The target is an RRM domain-containing protein from Naegleria: MQNNTSMMKQRLNEEKDKDPEFLKRTICVLELPFVVDEQQVGNFFKKCDGGVKRLEIIRSGALVFSAAFVEFNKQKGKKKAIELSEKVGQEYDVIILSSEDFLEDKIPTRKEASKSAGSKNTTGGPCKNQ

The starting binder is a 116-residue nanobody: QVQLVESGGGLVQPGGRLRLSCAASGFTRPVNDTQWYRQSPGTERELVAAILTGWGIIDYGDSVKGRFTISRDNAKTTVYLEMNSLKPEDTATYYCSALQGGRAYWGRGTQVTVSS

The predicted pose of the binder on its target:
């Protein structure tokens, strides 16, 4: 979705200009189904270390997909979300990446998943107490 | 070949009932995210219902809430749209869509006509 990318970059740069540490706590979620709302995204990441500070969904002209950025309260929460991003992205069919990589157009390529792996949904999203 | 096939459309009187089916085949991974859209001539395609099982979401367009129900069989190969209390304004081509891998796949559509 071409317009989601441009709008996301604009919003991330605006927030970075207000707070130089913003990107260090922030991830991007791409190819998010359009009907997923802010509460559902927040609940998805709520168990990452320190929790979600805020998030914003970008719905720019797309009918079926949106994108979001998620700002965590702590860098540790972002770091944990990124560490789990490949597995979680495959299970929920989204792309999760750092805001820095997104701004540099370093979008991860989807890895081909084993048909037997990830077939069972895990409850509660990427960050879990262990 | 990836394929979505809608069925169950037809002609029905106002107040009537229809059940649409969307059968998916050829996908290499299970289809977890399915939506129904509809379109009348001269209008834009609009969302009718969505079932996103990974996210735990079932959602409906405002004009069909309380009258339509989306569901999915246990084998996860077919998604249904149960349409009750049909009105002439529900007349449209109904399309099934699957979201996978950052892409939207579409069926060819099935016609629903609500008329006396």
């Amino acid at each position: 979705m071409q317009n989601n990318t441009s709008m996301m970059k604009q919003r991330l740069n605006e927030e970075k200009d207000k707070d130089p540490e913003f990107l260090k706590r922030t991830i991007c979620v791409l190819e998010l189904p359009f009907v997923v709302d802010e509460q559902q995204v927040g609940n998805f990441f709520k168990k990452c270390d320190g929790g979600v500070k805020r998030l914003e969904i970008i719905r720019s002209g797309a009918l079926v997909f949106s994108a979001a950025f998620v700002e965590f309260n702590k860098q540790k929460g972002k770091k944990k979300a990124i560490e789990l991003s490949e597995k979680v992205g495959q299970e929920y069919d989204v792309i999760i990446l750092s805001s820095e990589d997104f701004l540099e157009d370093k979008i991860p390529t989807r890895k081909e998943a084993s048909k037997s792996a990830g077939s069972k949904n895990t409850t509660g999203g990427p960050c879990k107490n262990q | 070949q990836v394929q979505l096939v809608e069925s169950g459309g037809g002609l029905v009187q106002p107040g009537g009932r229809l059940r649409l089916s969307c059968a998916a085949s050829g996908f290499t991974r299970p289809v977890n995210d399915t939506q129904w859209y509809r379109q009348s001539p001269g209008t834009e395609r609009e969302l009718v219902a969505a079932i996103l099982t990974g996210w735990g979401i079932i959602d409906y367009g405002d004009s069909v809430k309380g009258r339509f129900t989306i569901s999915r069989d246990n084998a996860k190969t077919t998604v249904y749209l149960e349409m009750n209390s049909l009105k002439p304004e529900d007349t449209a081509t109904y399309y099934c869509s699957a979201l996978q891998g950052g892409r939207a796949y579409w069926g060819r559509g099935t016609q629903v006509t609500v008329s006396s």

The site joins loops and helices of the target. Its loops present the nonpolar Leu32, Pro33, Val35, Val36, Val64 and Phe65, along with the charged Glu31, Asp93 and Arg110. Its helices supply Gln40, Phe44, Glu91 and Tyr92. Numbering runs sequentially along each chain, with no antibody scheme applied. All structures and outcomes here are predictions, with no measured affinities behind them.

At the start, the nanobody's CDR2 lays Ala50, Leu52, Trp55 and Ile57 over the target's Leu32 to Phe44 region. CDR3 places Leu99 against the target's Pro33, Val64 and Phe65, while framework residues Tyr37 and Trp106 also meet Val64. This design is the current lead until a variant outranks it.

I57T+L99I ranks far worse. In CDR2, Thr57 makes a hydrogen bond to the target's Gln40 but gives up the contact isoleucine had with Val36. In CDR3, Ile99 reaches the same partners as leucine, while the binder's Ala104 picks up Val64 and Tyr37 loses it. Isoleucine branches closer to the backbone and may fit differently, but the two replacements cannot be judged separately here.

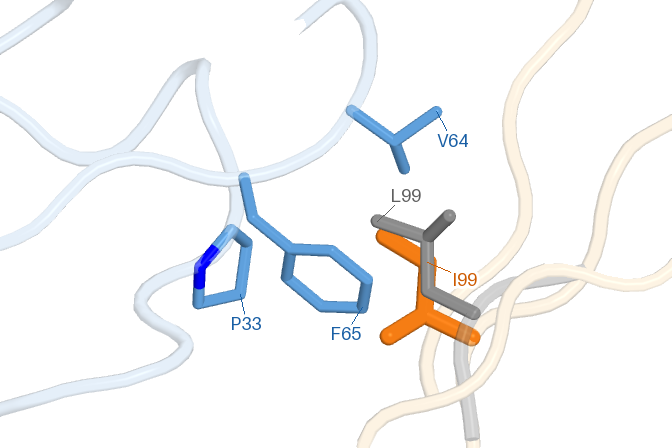
L99I beside the target's Pro33, Val64 and Phe65, with the old side chain in gray, the new one in orange and target residues in blue. Dashes in these pictures mark polar contacts in a single prediction; a bond that most other predictions lack is treated as absent in the text.

W55Y+G101R is computed to be favorable and becomes the current lead. Trp55 in CDR2 lay against the target's Leu32, Val36 and Phe44. Tyrosine keeps Val36 and Phe44, trades Leu32 for Pro33 and Tyr92, and hydrogen bonds to the backbone of Tyr92. In CDR3, Arg101 keeps glycine's backbone hydrogen bond to Asp93 and adds contact with the target's Arg110. Either replacement could be responsible, and the gain comes despite the binder's Asp33 now lying near the like-charged Asp93.

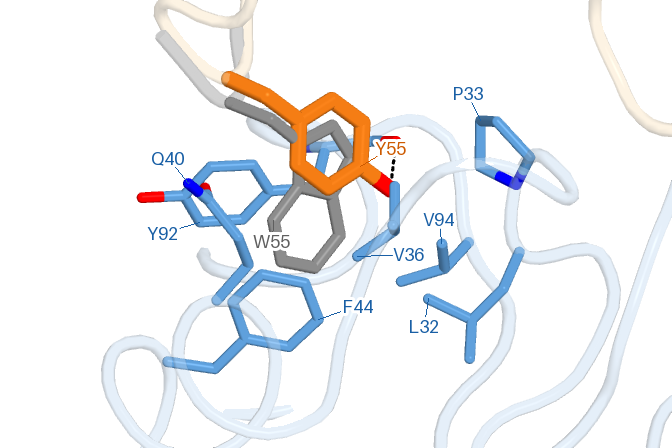
W55Y among the target's Leu32, Pro33, Val36, Phe44 and Tyr92.

With L99N+R101S, predicted affinity decreases sharply. Ser101 still touches the target's Arg110 and makes backbone hydrogen bonds to it and to Asp93. Asn99, however, retains only Phe65, losing Pro33 and Val64. A polar amide is a poor match for that nonpolar surface, which makes position 99 the likelier source of the loss.

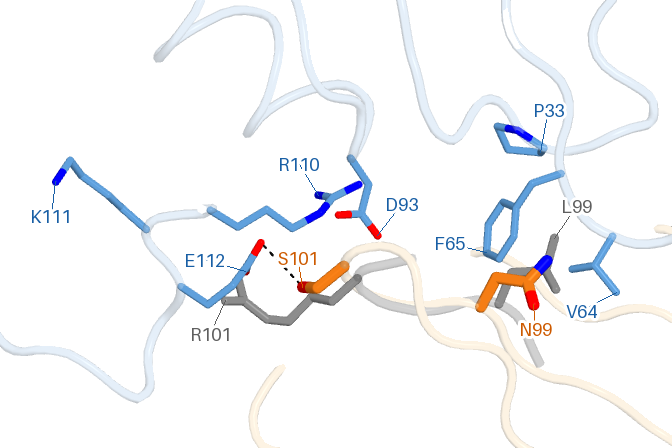
L99N+R101S with the target's Pro33, Val64, Phe65, Asp93 and Arg110.

L99F+R101Y is also far inferior by the score. Both CDR3 positions become aromatic, and the variant cannot be placed reliably on the target, so there are no new contacts to read. A rigid ring may be too bulky where leucine met Pro33, Val64 and Phe65, though Tyr101 could be at fault as well.

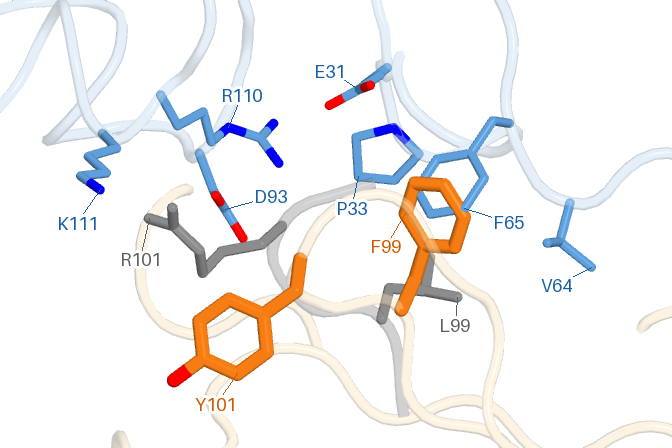
L99F+R101Y laid onto the earlier design's pose, near the target's Pro33, Val64, Phe65, Asp93 and Arg110.

R101D by itself ranks worse. Asp101 forms backbone hydrogen bonds to the target's Asp93 and Arg110, but it no longer rests against Arg110, and its negative charge sits close to Asp93. Repulsion and lost packing plausibly outweigh the added bond.

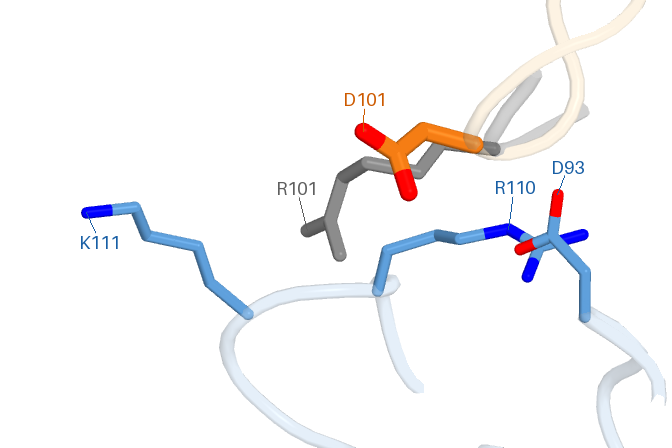
R101D next to the target's Asp93, Arg110 and Lys111.

I57E is expected to be a much weaker binder. Ile57 touched the target's Val36 and Gln40, whereas the glutamate variant yields no dependable model of the complex. One reasonable inference is that a charged group, which is costly to strip of water, does not suit a position beside Val36.

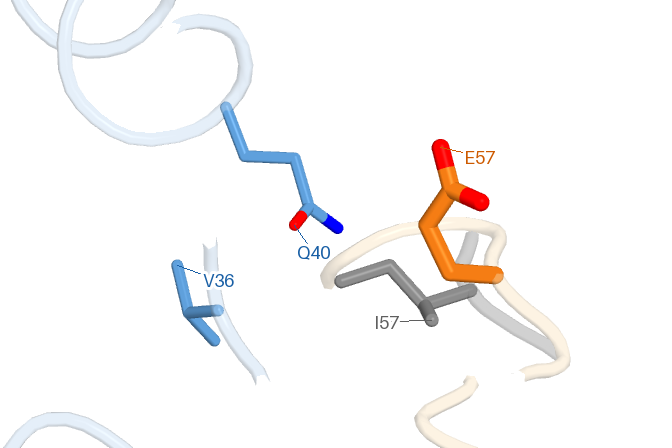
I57E with the target's Val36 and Gln40.

L52F+Y55R is computed to be strongly unfavorable, and its binding mode is uncertain. In the current lead, Leu52 covers the target's Pro33 and Val35, and Tyr55 fits among Pro33, Val36, Phe44 and Tyr92. The variant enlarges the first residue and puts a flexible, charged chain in place of the second. Either could disrupt this largely hydrophobic stretch of CDR2.

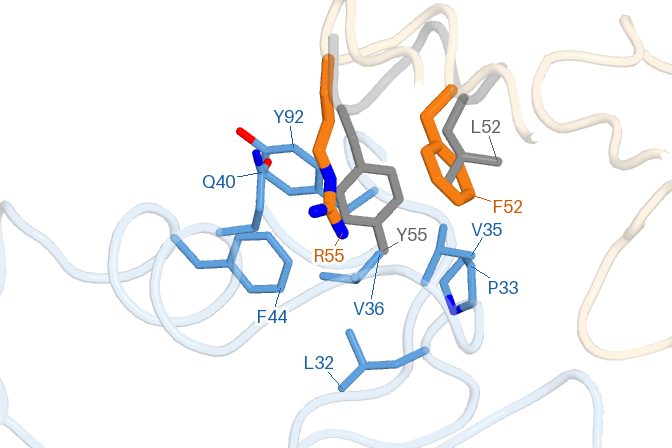
L52F+Y55R laid onto the earlier design's pose, by the target's Pro33, Val35, Val36, Phe44 and Tyr92.

Predicted affinity increases with G54N+D59L, which takes over as the current lead. Both CDR2 positions had been marginal, with Gly54 grazing the target's Tyr92 and Asp59 grazing Val35. Now Asn54 hydrogen bonds to the backbone of Glu91, and Leu59 gives Val35 a nonpolar partner. Each makes chemical sense, but neither is tested alone. Elsewhere, the backbone of the binder's Gly102 bonds to Glu31 and its Asp33 is no longer close to Asp93. On the debit side, Tyr37 and Ala50 lose some packing, and Arg101 brings its charge near the target's Arg110.

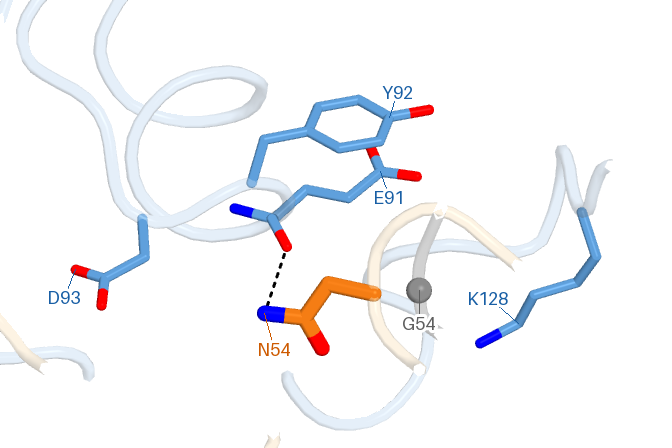
G54N beside the target's Glu91, Tyr92 and Asp93.

N54Y+R101D ranks far worse, with no trustworthy placement on the target. It removes the amide that bonded to Glu91 and again puts an acid at the position facing Asp93. R101D was already unfavorable in the previous lead, so it probably contributes, but the share due to Tyr54 is unknown.

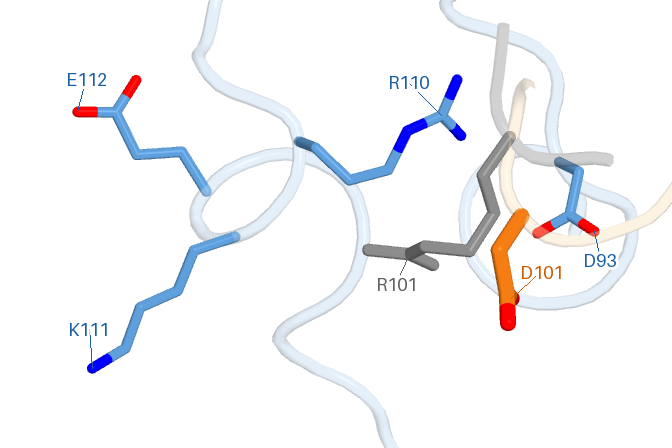
R101D with the target's Asp93, Arg110, Lys111 and Glu112.

I57T, this time alone, is inferior by the score. Threonine replaces isoleucine's packing against the target's Gln40 with a hydrogen bond to it, and the binder's Leu52 loses touch with Pro33. A surface glutamine can already bond with water, so the new bond may not repay the lost nonpolar contact. The drop is smaller than for I57T+L99I, hinting that Ile99 had its own cost, although the two variants come from different leads.

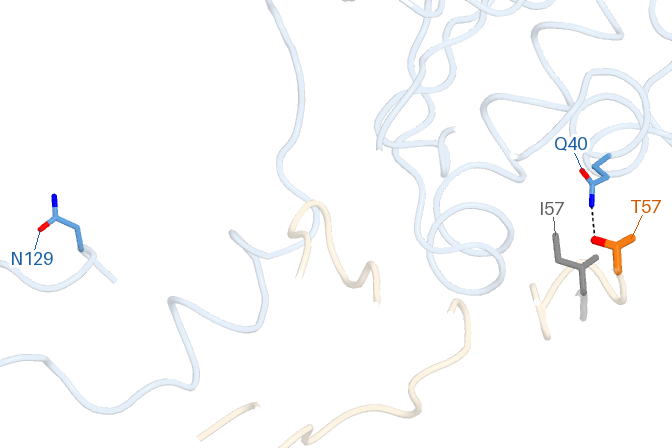
I57T near the target's Gln40 and Asn129.

For A50Y+I57Q, predicted affinity decreases steeply. Tyr50 presses against the target's Val35, which alanine only brushed, but the framework's Leu47 loses its contact there, so the ring may simply displace a neighbor. Gln57 makes the same trade as threonine, a hydrogen bond to Gln40 in place of packing. Added contact between the binder's Asn54 and the target's Tyr92 does not make up the difference.

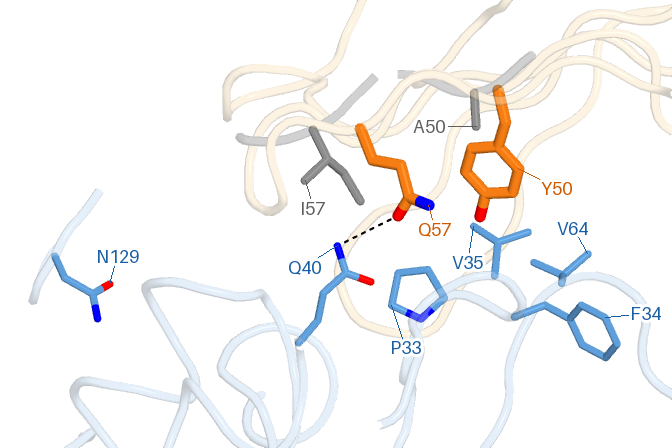
A50Y+I57Q with the target's Pro33, Val35, Gln40 and Val64.

Y55W+R103S is expected to be a weaker binder. The restored tryptophan touches the target's Leu32, Val36, Phe44 and Tyr92, but loses Pro33 and the hydrogen bond to the Tyr92 backbone. The binder's Asn54 and Ile57 gain some packing, and position 103 in CDR3 only skims Phe65 as either arginine or serine. This points to the tyrosine's fit and hydroxyl as useful, though an effect of Ser103 cannot be excluded.

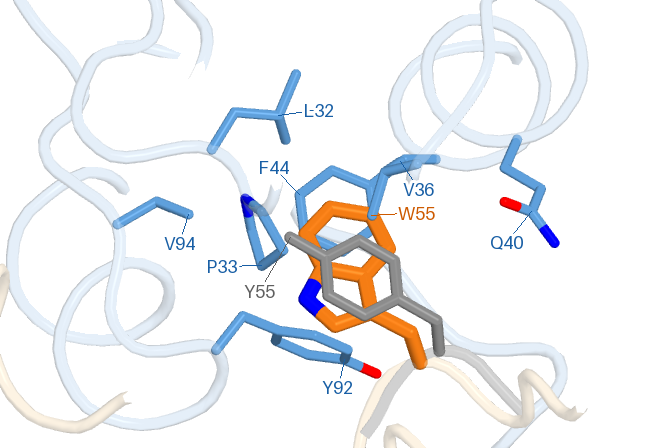
Y55W among the target's Leu32, Pro33, Val36, Phe44 and Tyr92.

L59T+L99G is computed to be unfavorable. Both leucines shrink, leaving Thr59 scarcely in reach of the target's Val35 and Gly99 scarcely in reach of Val64 and Phe65. The nanobody shifts on the target, its Gln35 and Tyr37 bonding to the backbone of Val64 and its Arg45 meeting Leu63. These new contacts may cushion the loss of hydrophobic packing, but they do not appear to replace it.

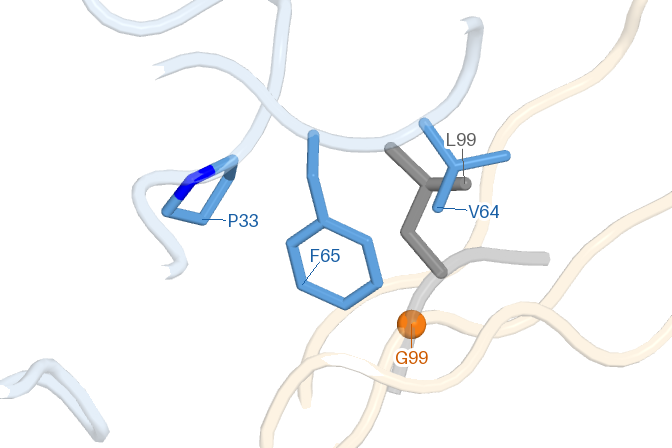
L99G facing the target's Pro33, Val64 and Phe65.

Y55T+L99F ranks far worse, and the model does not settle on a convincing complex. Threonine is probably too short to span the space tyrosine filled between the target's Pro33, Phe44 and Tyr92. Phe99 again accompanies an uncertain structure, but again with a second replacement that could explain it.

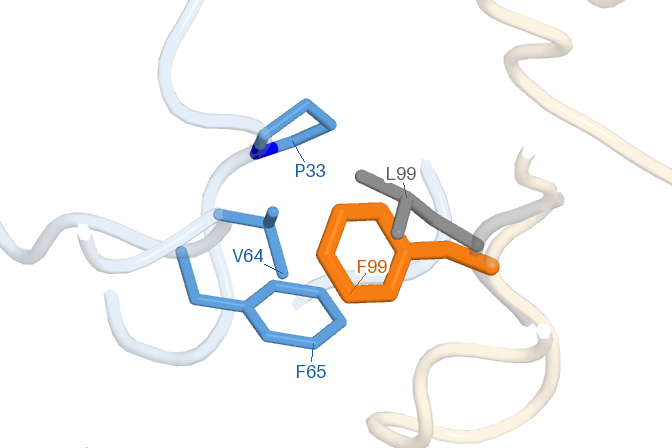
L99F laid onto the earlier design's pose, with the target's Pro33, Val64 and Phe65.

R29K+N54Y is far inferior by the score. In CDR1, Arg29 had only a glancing contact with the target's Glu112, and lysine has no consistent partner. Tyr54 lies along Glu91, Tyr92 and Asp93 but forfeits asparagine's hydrogen bond to the Glu91 backbone, while the binder's Leu52 comes away from Pro33. Both variants carrying Tyr54 fare badly, which suggests that a small hydrogen bond donor suits this spot better than a broad ring.

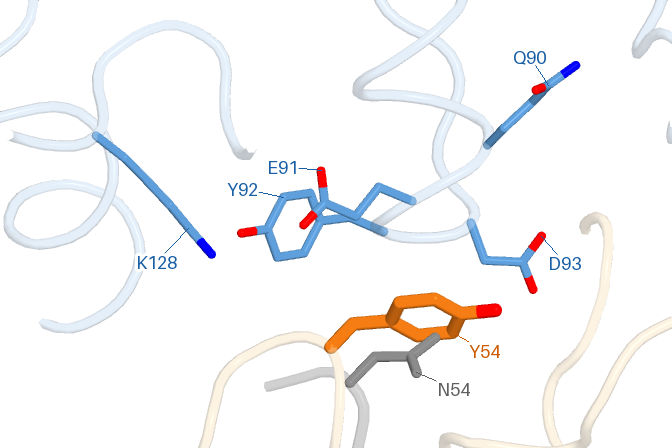
N54Y alongside the target's Glu91, Tyr92 and Asp93.

D33I is computed to be favorable and becomes the current lead. This CDR1 position makes only faint contact with the target's Pro33 as either aspartate or isoleucine, so direct contacts do not explain the gain. Removing a negative charge near a nonpolar patch may help, particularly as Asp33 lay close to the target's Asp93 in an earlier lead.

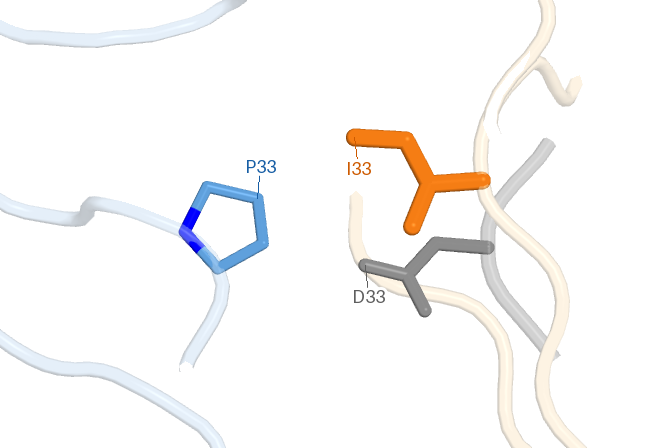
D33I next to the target's Pro33.

The best design overall therefore carries D33I+G54N+W55Y+D59L+G101R. It ranks far better than the start, and its interface is predicted with confidence.

Its sequence is: QVQLVESGGGLVQPGGRLRLSCAASGFTRPVNITQWYRQSPGTERELVAAILTNYGIILYGDSVKGRFTISRDNAKTTVYLEMNSLKPEDTATYYCSALQRGRAYWGRGTQVTVSS

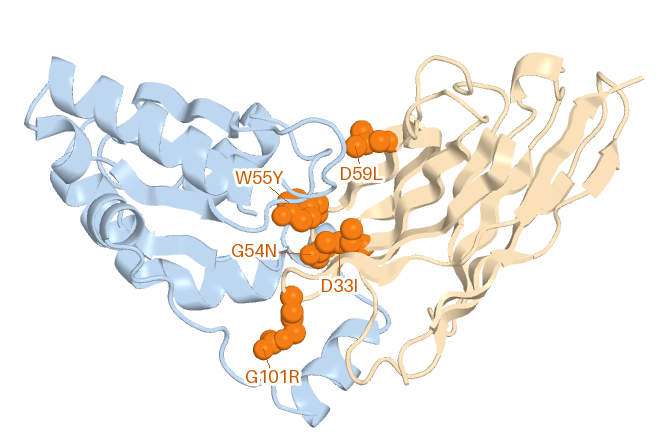
The whole final complex, with the target in pale blue, the binder in pale orange and the side chains that differ from the start as orange spheres.

For this target, the predictions favor a hydrophobic center built from medium-sized side chains. The binder's Leu99 covers the target's Pro33, Val64 and Phe65, with Tyr37 and Trp106 also against Val64. Leu47, Leu52 and Leu59 gather around the target's Val35, and Ile57 rests on Gln40. Position 55 does best as tyrosine, whose ring fits among Pro33, Val36, Phe44 and Tyr92 while its hydroxyl can bond to the Tyr92 backbone. Isoleucine is preferred to aspartate at binder position 33.

Around that center, the favored hydrogen bonds mostly involve main-chain atoms. The binder's Asn54 reaches the backbone of Glu91, and the backbones of Arg101 and Gly102 bond to Asp93 and Glu31. Arg101 also lies against the target's Arg110 and bonds to the backbone of Lys111.

The predictions argue most directly against threonine or glutamate at binder position 57 and aspartate at 101. Less certainly, because the replacements came in pairs, they discourage aromatic rings at 50, 52 and 54, short or charged residues at 55, and any of the tested substitutes for Leu99.